# A nanobody against a RidA family protein

How does a binder cover a surface that is partly greasy and partly charged? This site on a RidA family protein from Chloroflexota places phenylalanines and an isoleucine among arginines, acids and exposed backbone. A nanobody must bury the hydrophobic groups without stranding the polar ones. All structures and binding effects described here come from computation, and none is a laboratory measurement.

Target sequence: MAITLINPPALARPSGFSHGILVTGGRLLFLSGQTASNAEGRIVAPGDLVAQYEQVLRNLQAVVESAGGTMQDIVKMTIFVSNRDDYHAHLKQLGKVHRSFFGIYYPATALFEISRFFQDEALIEIEGLAVIGSDE

Starting nanobody: EVKLVESGGGLVQPGGSLRLSCAASGSITSKFILGWYRQTPGKQRDLVADIGRYGQTEYGDSVKGRFTISRDNTKNTVYLQMNSLKPEDTAVYYCYGWLSPDVQYWGQGTQVTVSS

This is the structural model for those sequences.
Amino acid sequence: MAITLINPPALARPSGFSHGILVTGGRLLFLSGQTASNAEGRIVAPGDLVAQYEQVLRNLQAVVESAGGTMQDIVKMTIFVSNRDDYHAHLKQLGKVHRSFFGIYYPATALFEISRFFQDEALIEIEGLAVIGSDE
Amino acid sequence: EVKLVESGGGLVQPGGSLRLSCAASGSITSKFILGWYRQTPGKQRDLVADIGRYGQTEYGDSVKGRFTISRDNTKNTVYLQMNSLKPEDTAVYYCYGWLSPDVQYWGQGTQVTVSS
């Protein structure tokens, strides 16, 4: 399996994402949308976007690791938020959470504000795609 | 047993160069982010540079343009080329390996002293 980050100099330098990720080989893992649900199915930390983001990434980590991967195997994410201005107001704190799960790696990412989530307490949901392979 | 073993530290004059090496042992693989932090007495460890699994790099503001990080996955080794050294670069330099929030390792550190 080979992964190449694609960030053409003709495009603006990306901040918090990669413009493209080219993959050769590996096994596809489709990641269902994760909200900040705990093991009992309840949204943690109502009203706290940063805490919910951390729980969402922990949930994605659990899925990827169960398939034998790491968070760096997530190649694509779509991030849905309830309030884009709240997201913008917490970029530094959200960036610290991101770094604690991805290090200096950034999946190809889109972010959108949406009207409502399935659960009223959810502030953020992330779906994605990972490619799992032997890199030895 | 997981180990990160630094080498290449020492005394160097201002304007000089040093190359640090860090050899990673068995369970630290090419999947790890590898890098260097430094610490002066009484201060927190500061990022110097790191290099990701796919070759992406990050540098601390004070070392951009002077230091270059690289890795050799066949030797499981990360290098820090330090050019145009200043007295302010004097510190203990720590090798660092990161795979996930739950899997991280540190080396023992190597002293770099920049003095006339």

Numbering runs sequentially along each chain and follows no antibody scheme. Every mutation is in the binder, and each design is made from, and compared with, the current lead, which at first is the starting nanobody.

## The CDR3 loop

Should mutating serine 100 to asparagine make the nanobody bind worse? Yes, it is predicted to bind worse, and the mutation is dropped. The binder's Ser100 only grazes the target's Gln61 and Glu65, and with asparagine there the complex cannot be modelled reliably. The larger amide may disturb the loop, but so light a contact explains little.

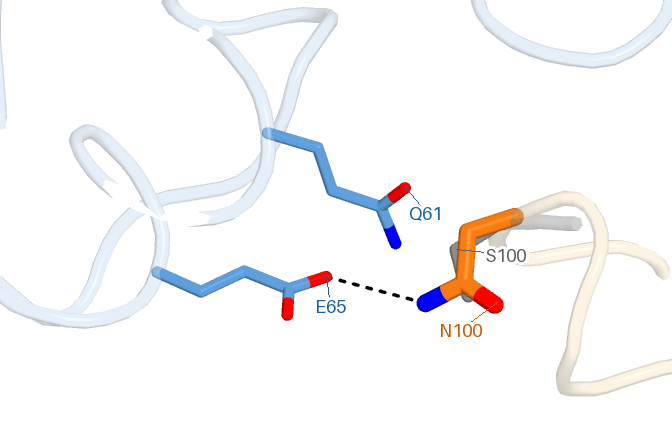
Serine 100 to asparagine beside the target's Gln61 and Glu65, with the old side chain in gray, the new one in orange and target residues in blue. Throughout, dashed lines are the polar contacts of just the one model drawn; the text follows the consensus of the predictions, so the two can differ.

Does binding rise after proline 101 to asparagine? No, predicted binding stays about flat, so proline is kept. The binder's Pro101 rests against the target's Ser100 and Phe101. Asparagine instead forms a hydrogen bond to the target's Gln61, while the binder's Asp102 loses its own bond to that residue. One hydrogen bond seems simply to replace another.

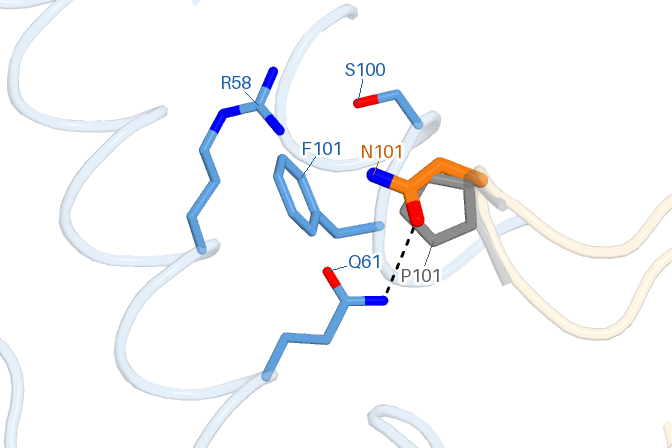
Proline 101 to asparagine, with the target's Arg58, Gln61, Ser100 and Phe101.

## Charged contacts and the surrounding loops

Does binding survive aspartate 50 to asparagine together with aspartate 102 to asparagine? No, it is predicted to weaken, and neither is kept. The binder's Asp50, in CDR2, forms a salt bridge with the target's Arg99 and touches Ile104. Its Asp102 pairs with the target's Arg58 and hydrogen bonds to Gln61, though it lies near the like-charged Glu65. Asparagine keeps the shape of each but removes the charge, and no dependable pose emerges. Lost ion pairing is a likely cause, though this design cannot say which matters more.

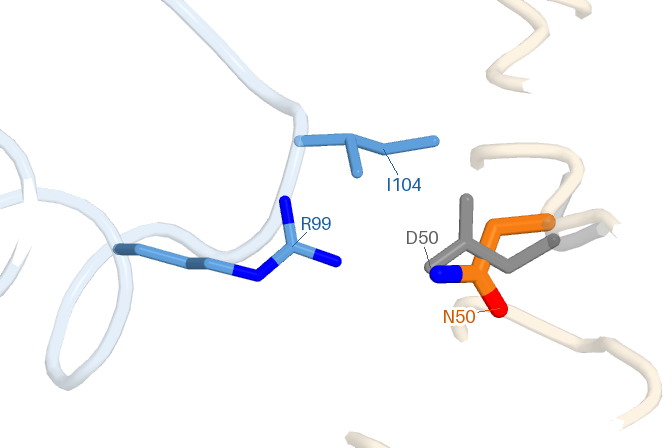
Aspartate 50 to asparagine, with the target's Arg99 and Ile104.

Do lysine 31 to tyrosine and isoleucine 51 to methionine improve binding? No, the pair is predicted to bind far worse and is discarded. The binder's Lys31, in CDR1, hydrogen bonds through its backbone to the target's Gln72, and its Ile51, in CDR2, just brushes the target's Ile104. The variant's placement is uncertain. Since tyrosine has the same backbone groups as lysine, the old contacts offer no clear explanation, and neither mutation can be singled out.

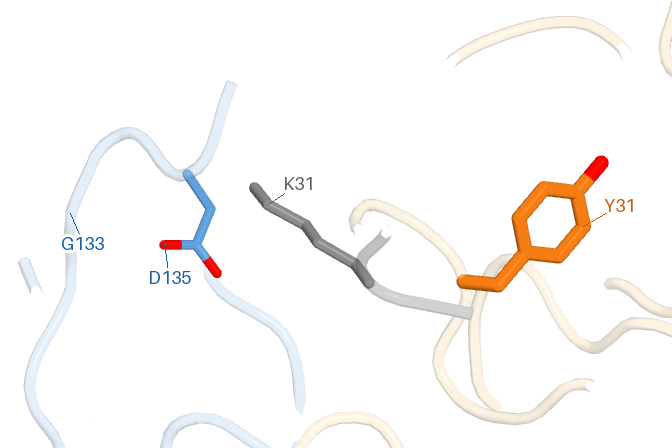
Lysine 31 to tyrosine, with the variant laid onto the earlier design's pose and the target's Gly133 and Asp135 drawn.

Does aspartate 102 to glutamine reduce the binder's hold? Yes, the predicted hold is reduced, so aspartate stays. Glutamine could still form hydrogen bonds and would remove any repulsion from the target's Glu65, yet it yields no trustworthy pose. The salt bridge to the target's Arg58 is probably worth more than that repulsion costs.

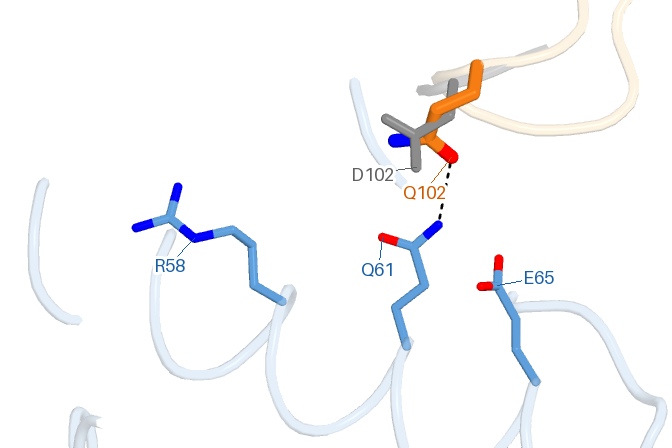
Aspartate 102 to glutamine, with the target's Arg58, Gln61 and Glu65.

Should aspartate 102 to lysine bind worse than the current lead? Yes, far worse by prediction, and it is set aside. A positive charge might in principle suit the target's Glu65, but it also replaces the partner of Arg58 with a group that repels it. No reliable arrangement is found, which suggests that the arginine sets the preference here.

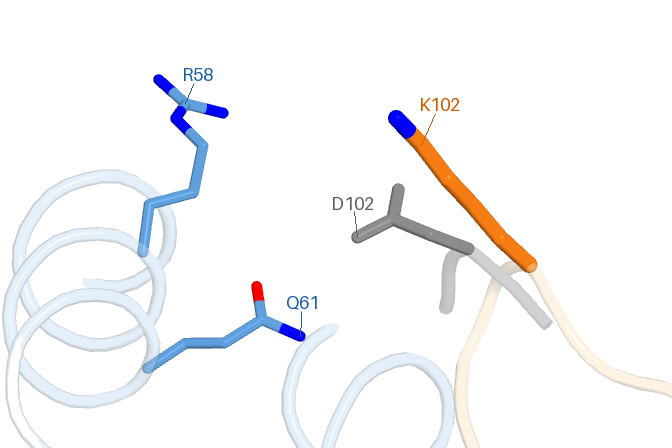
Aspartate 102 to lysine, with the target's Arg58 and Gln61.

Does binding rise with serine 30 to arginine plus leucine 99 to glycine? No, predicted binding falls steeply, and the lead is unchanged. The binder's Ser30 has no consistent contact with the target, whereas its Leu99 lies against the target's Thr70. The variant has no well-defined pose. Glycine removes that packing side chain and may loosen CDR3, but the added arginine in CDR1 could also contribute.

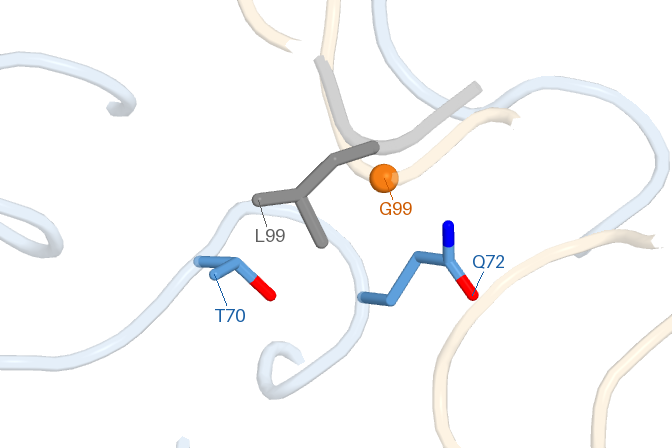
Leucine 99 to glycine, with the target's Thr70 and Gln72.

Does binding come through proline 101 to tyrosine intact? No, it is predicted to weaken greatly, so proline remains. The compact ring that sits on the target's Ser100 and Phe101 gives way to a much larger one, and the binder can no longer be placed with confidence. Because asparagine is tolerated here, crowding is a likelier cause than the loss of proline's rigidity.

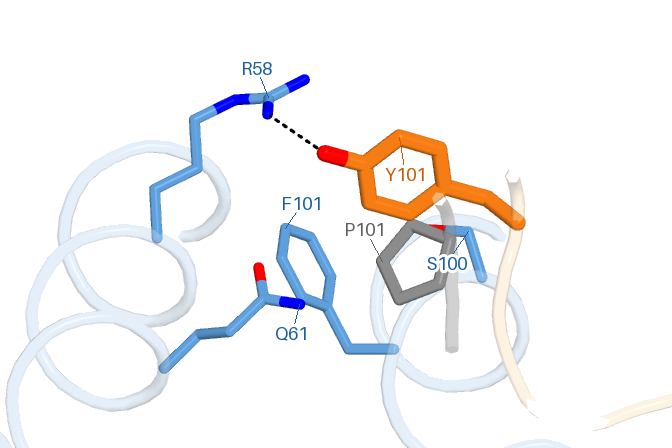
Proline 101 to tyrosine, with the target's Arg58, Gln61, Ser100 and Phe101.

Does aspartate 102 to tyrosine make the nanobody bind better? No, it is expected to bind far worse and is not kept. Tyrosine cannot form a salt bridge with the target's Arg58, and it adds bulk beside Gln61. The modelled pose is again unreliable. Together with the amides and lysine, this points to a need for negative charge at this position.

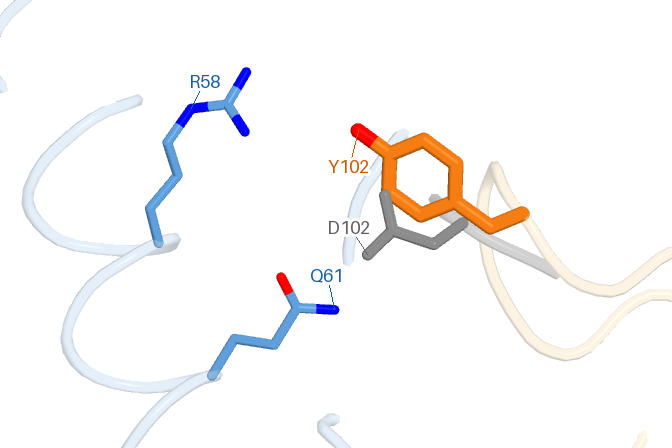
Aspartate 102 to tyrosine, with the target's Arg58 and Gln61.

## The patch at the helix end

Does tryptophan 98 to phenylalanine loosen the binder's hold? No, the predicted hold becomes firmer, and this design becomes the current lead. The binder's Trp98, in CDR3, covers the target's Ser100, Phe101, Phe102 and Gly103, where a helix runs into a loop. Phenylalanine covers the same residues. The contacts alone do not explain the gain, but a smaller, wholly nonpolar ring may seat more comfortably.

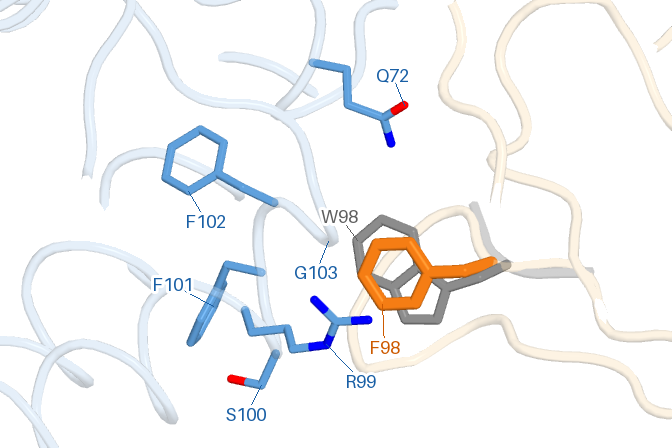
Tryptophan 98 to phenylalanine, with the target's Gln72 and its stretch from Arg99 to Gly103.

Should phenylalanine 98 to tyrosine bind worse than this new lead? Yes, it is predicted to bind far worse, so Phe98 is retained. Tyrosine adds only a hydroxyl, yet no convincing pose results. That group lengthens the side chain and needs a polar partner, which may prevent the ring from lying against the target's Phe101 and Phe102.

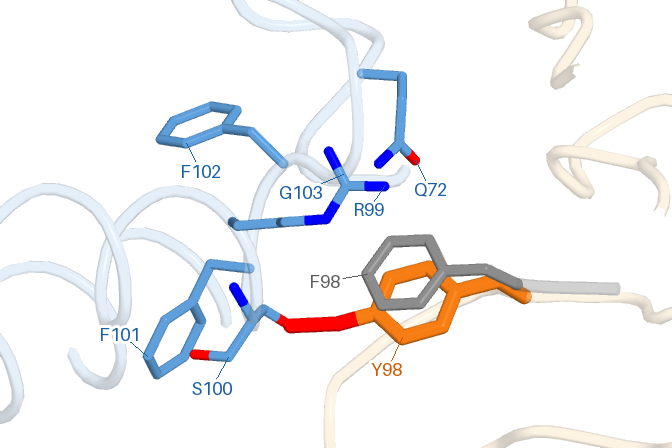
Phenylalanine 98 to tyrosine, with the target's Gln72 and its stretch from Arg99 to Gly103.

## CDR1 and CDR2 beside the target's Ile104

Does binding rise after isoleucine 33 to threonine? Yes, it is predicted to rise, and Thr33 joins Phe98 in the current lead. Before the mutation, the binder's Ile33 touches the target's Gln72, Gly103 and Ile104, while threonine touches only Ile104. Less contact therefore need not be a loss. A polar side chain may be better suited to the exposed backbone of this target loop.

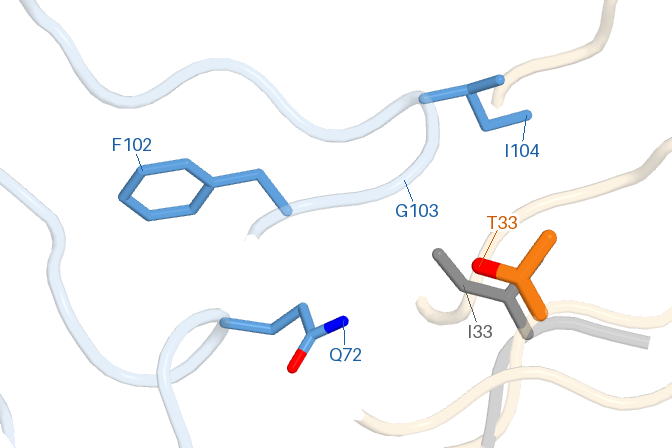
Isoleucine 33 to threonine, with the target's Gln72, Phe102, Gly103 and Ile104.

Does binding survive threonine 33 to glutamine combined with glycine 52 to asparagine? Yes, and it is predicted to improve greatly, so both enter the current lead. The binder's Gln33 reaches the target's Gly103 as well as Ile104, and hydrogen bonds to the Ile104 backbone. Its Asn52 presses against Ile104, which glycine scarcely reaches, although its Gln56 loses contact with that residue. The new hydrogen bond and the filled space plausibly both help, but their shares cannot be separated.

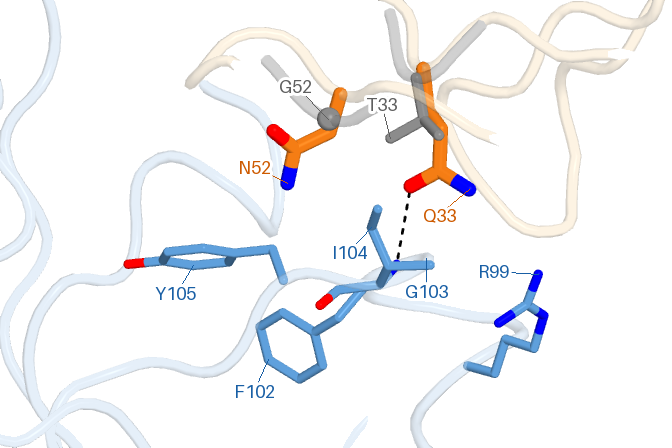
Threonine 33 to glutamine and glycine 52 to asparagine, with the target's Arg99, Phe102, Gly103, Ile104 and Tyr105.

## Around the target's Arg99 and the helix end

Does phenylalanine 98 to tryptophan improve binding in this setting? No, predicted binding is worse, and phenylalanine stays. Tryptophan covers the target's Ser100 through Gly103 as phenylalanine does, and also reaches Gln72. The extra contact brings no net benefit, consistent with the smaller ring fitting better both before and after the mutations at binder positions 33 and 52.

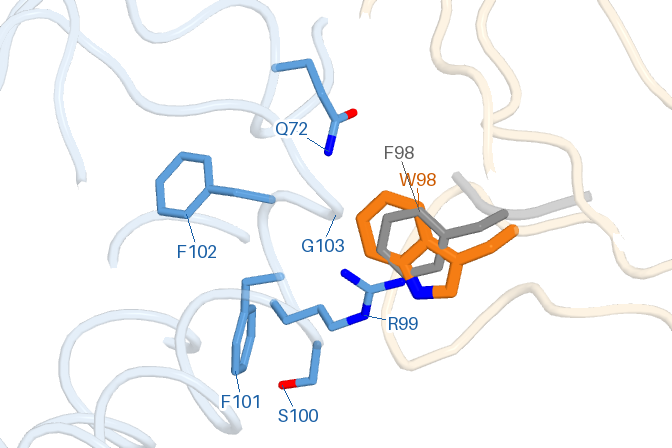
Phenylalanine 98 to tryptophan, with the target's Gln72 and its stretch from Arg99 to Gly103.

Do aspartate 50 to valine and glutamate 58 to aspartate reduce the hold? No, the predicted hold is about the same, and the lead stands. Both original acids pair with the target's Arg99 and touch Ile104. The binder's Val50 keeps only the Ile104 contact, its Asp58 keeps both, and its Gln33 slips off the target's Gly103. One acid may be enough for Arg99, at least in this combination.

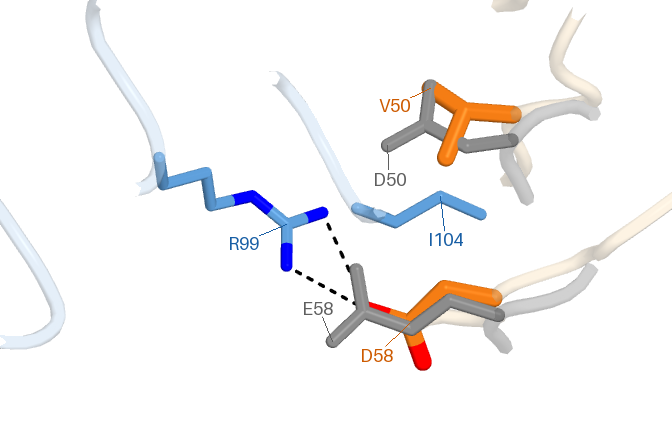
Glutamate 58 to aspartate and aspartate 50 to valine, with the target's Arg99 and Ile104.

Should phenylalanine 98 to tyrosine bind worse now that the binder carries Gln33 and Asn52? Yes, it is predicted to bind worse and is dropped. This time a pose is available, with tyrosine hydrogen bonding to the backbone of the target's Ser100 and Phe101. However, it packs only against Ser100, and the binder's Pro101 loses a contact it has in the lead with the target's Gln61. The hydrogen bonds apparently do not repay the lost packing.

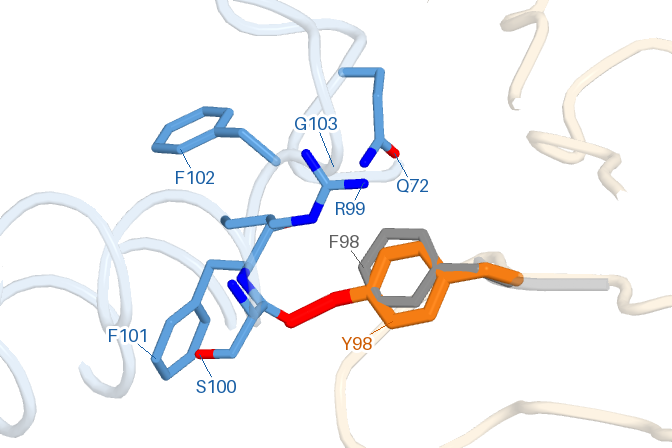
Phenylalanine 98 to tyrosine, with the target's Gln72 and its stretch from Arg99 to Gly103.

Does binding rise after phenylalanine 98 to leucine? No, it is predicted to fall, so the ring is kept. Leucine only skims the target's Arg99, Ser100 and Gly103, and other contacts shift. The binder's Lys31 gains a salt bridge to the target's Asp73, and its Leu99 gains a backbone hydrogen bond to Gln72. Meanwhile its Asp50 leaves the target's Ile104, its Tyr54 loses a hydrogen bond to the Gln72 backbone, and its Pro101 leaves Gln61. Hydrophobicity without a broad, flat face seems insufficient.

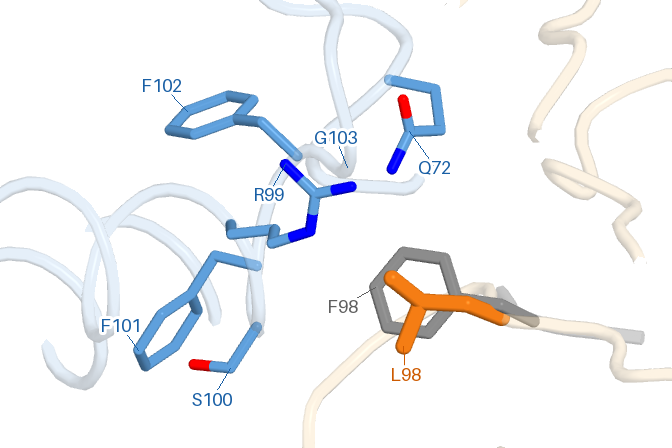
Phenylalanine 98 to leucine, with the target's Gln72 and its stretch from Arg99 to Gly103.

Does binding survive phenylalanine 98 to valine intact? No, it is predicted to weaken sharply, and the lead is unchanged. Valine makes no lasting contact with the target, and the same contacts are gained and lost elsewhere as with leucine. The larger drop probably reflects a side chain too short to reach the patch.

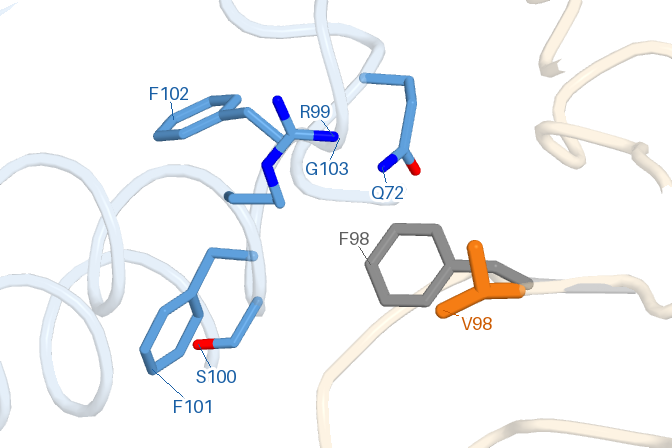
Phenylalanine 98 to valine, with the target's Gln72 and its stretch from Arg99 to Gly103.

## What this target wants from a binder

The best design overall carries isoleucine 33 to glutamine, glycine 52 to asparagine and tryptophan 98 to phenylalanine. It is predicted to bind far better than the starting nanobody, with a confidently modelled interface.

Final nanobody: EVKLVESGGGLVQPGGSLRLSCAASGSITSKFQLGWYRQTPGKQRDLVADINRYGQTEYGDSVKGRFTISRDNTKNTVYLQMNSLKPEDTAVYYCYGFLSPDVQYWGQGTQVTVSS

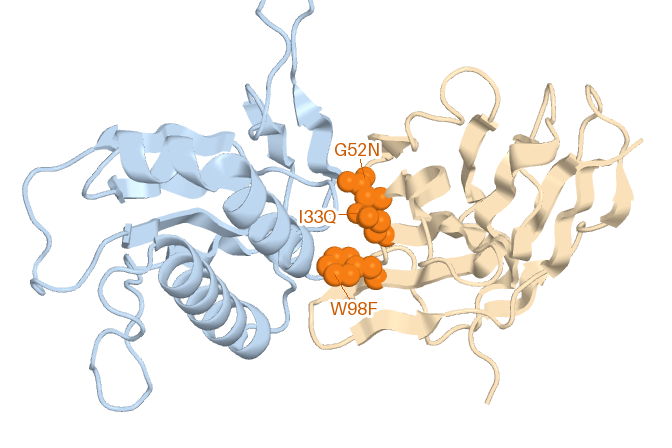
The whole final complex, with the target in pale blue, the binder in pale orange and the side chains that differ from the start as orange spheres.

The predictions favor phenylalanine at binder position 98, covering the target's Ser100 through Gly103. Around the target's Ile104 they favor Gln33 and Asn52 together, which supply packing and a hydrogen bond to the target backbone. They also favor aspartate at binder position 102 for the target's Arg58, despite the nearby Glu65. The target's Arg99 keeps an acidic partner in every well-modelled design, though the binder may not need acids at both 50 and 58.

The modelled interface also relies on the binder's Arg53 pairing with the target's Asp73, Tyr54 against Ile3 and Tyr105, Gln56 against Leu5, and Leu99 against Thr70, although none of these is tested alone. The predictions argue against a larger, hydroxylated or aliphatic side chain at binder position 98, asparagine in place of its Ser100, a bulky ring at 101, and a neutral or positive residue at 102.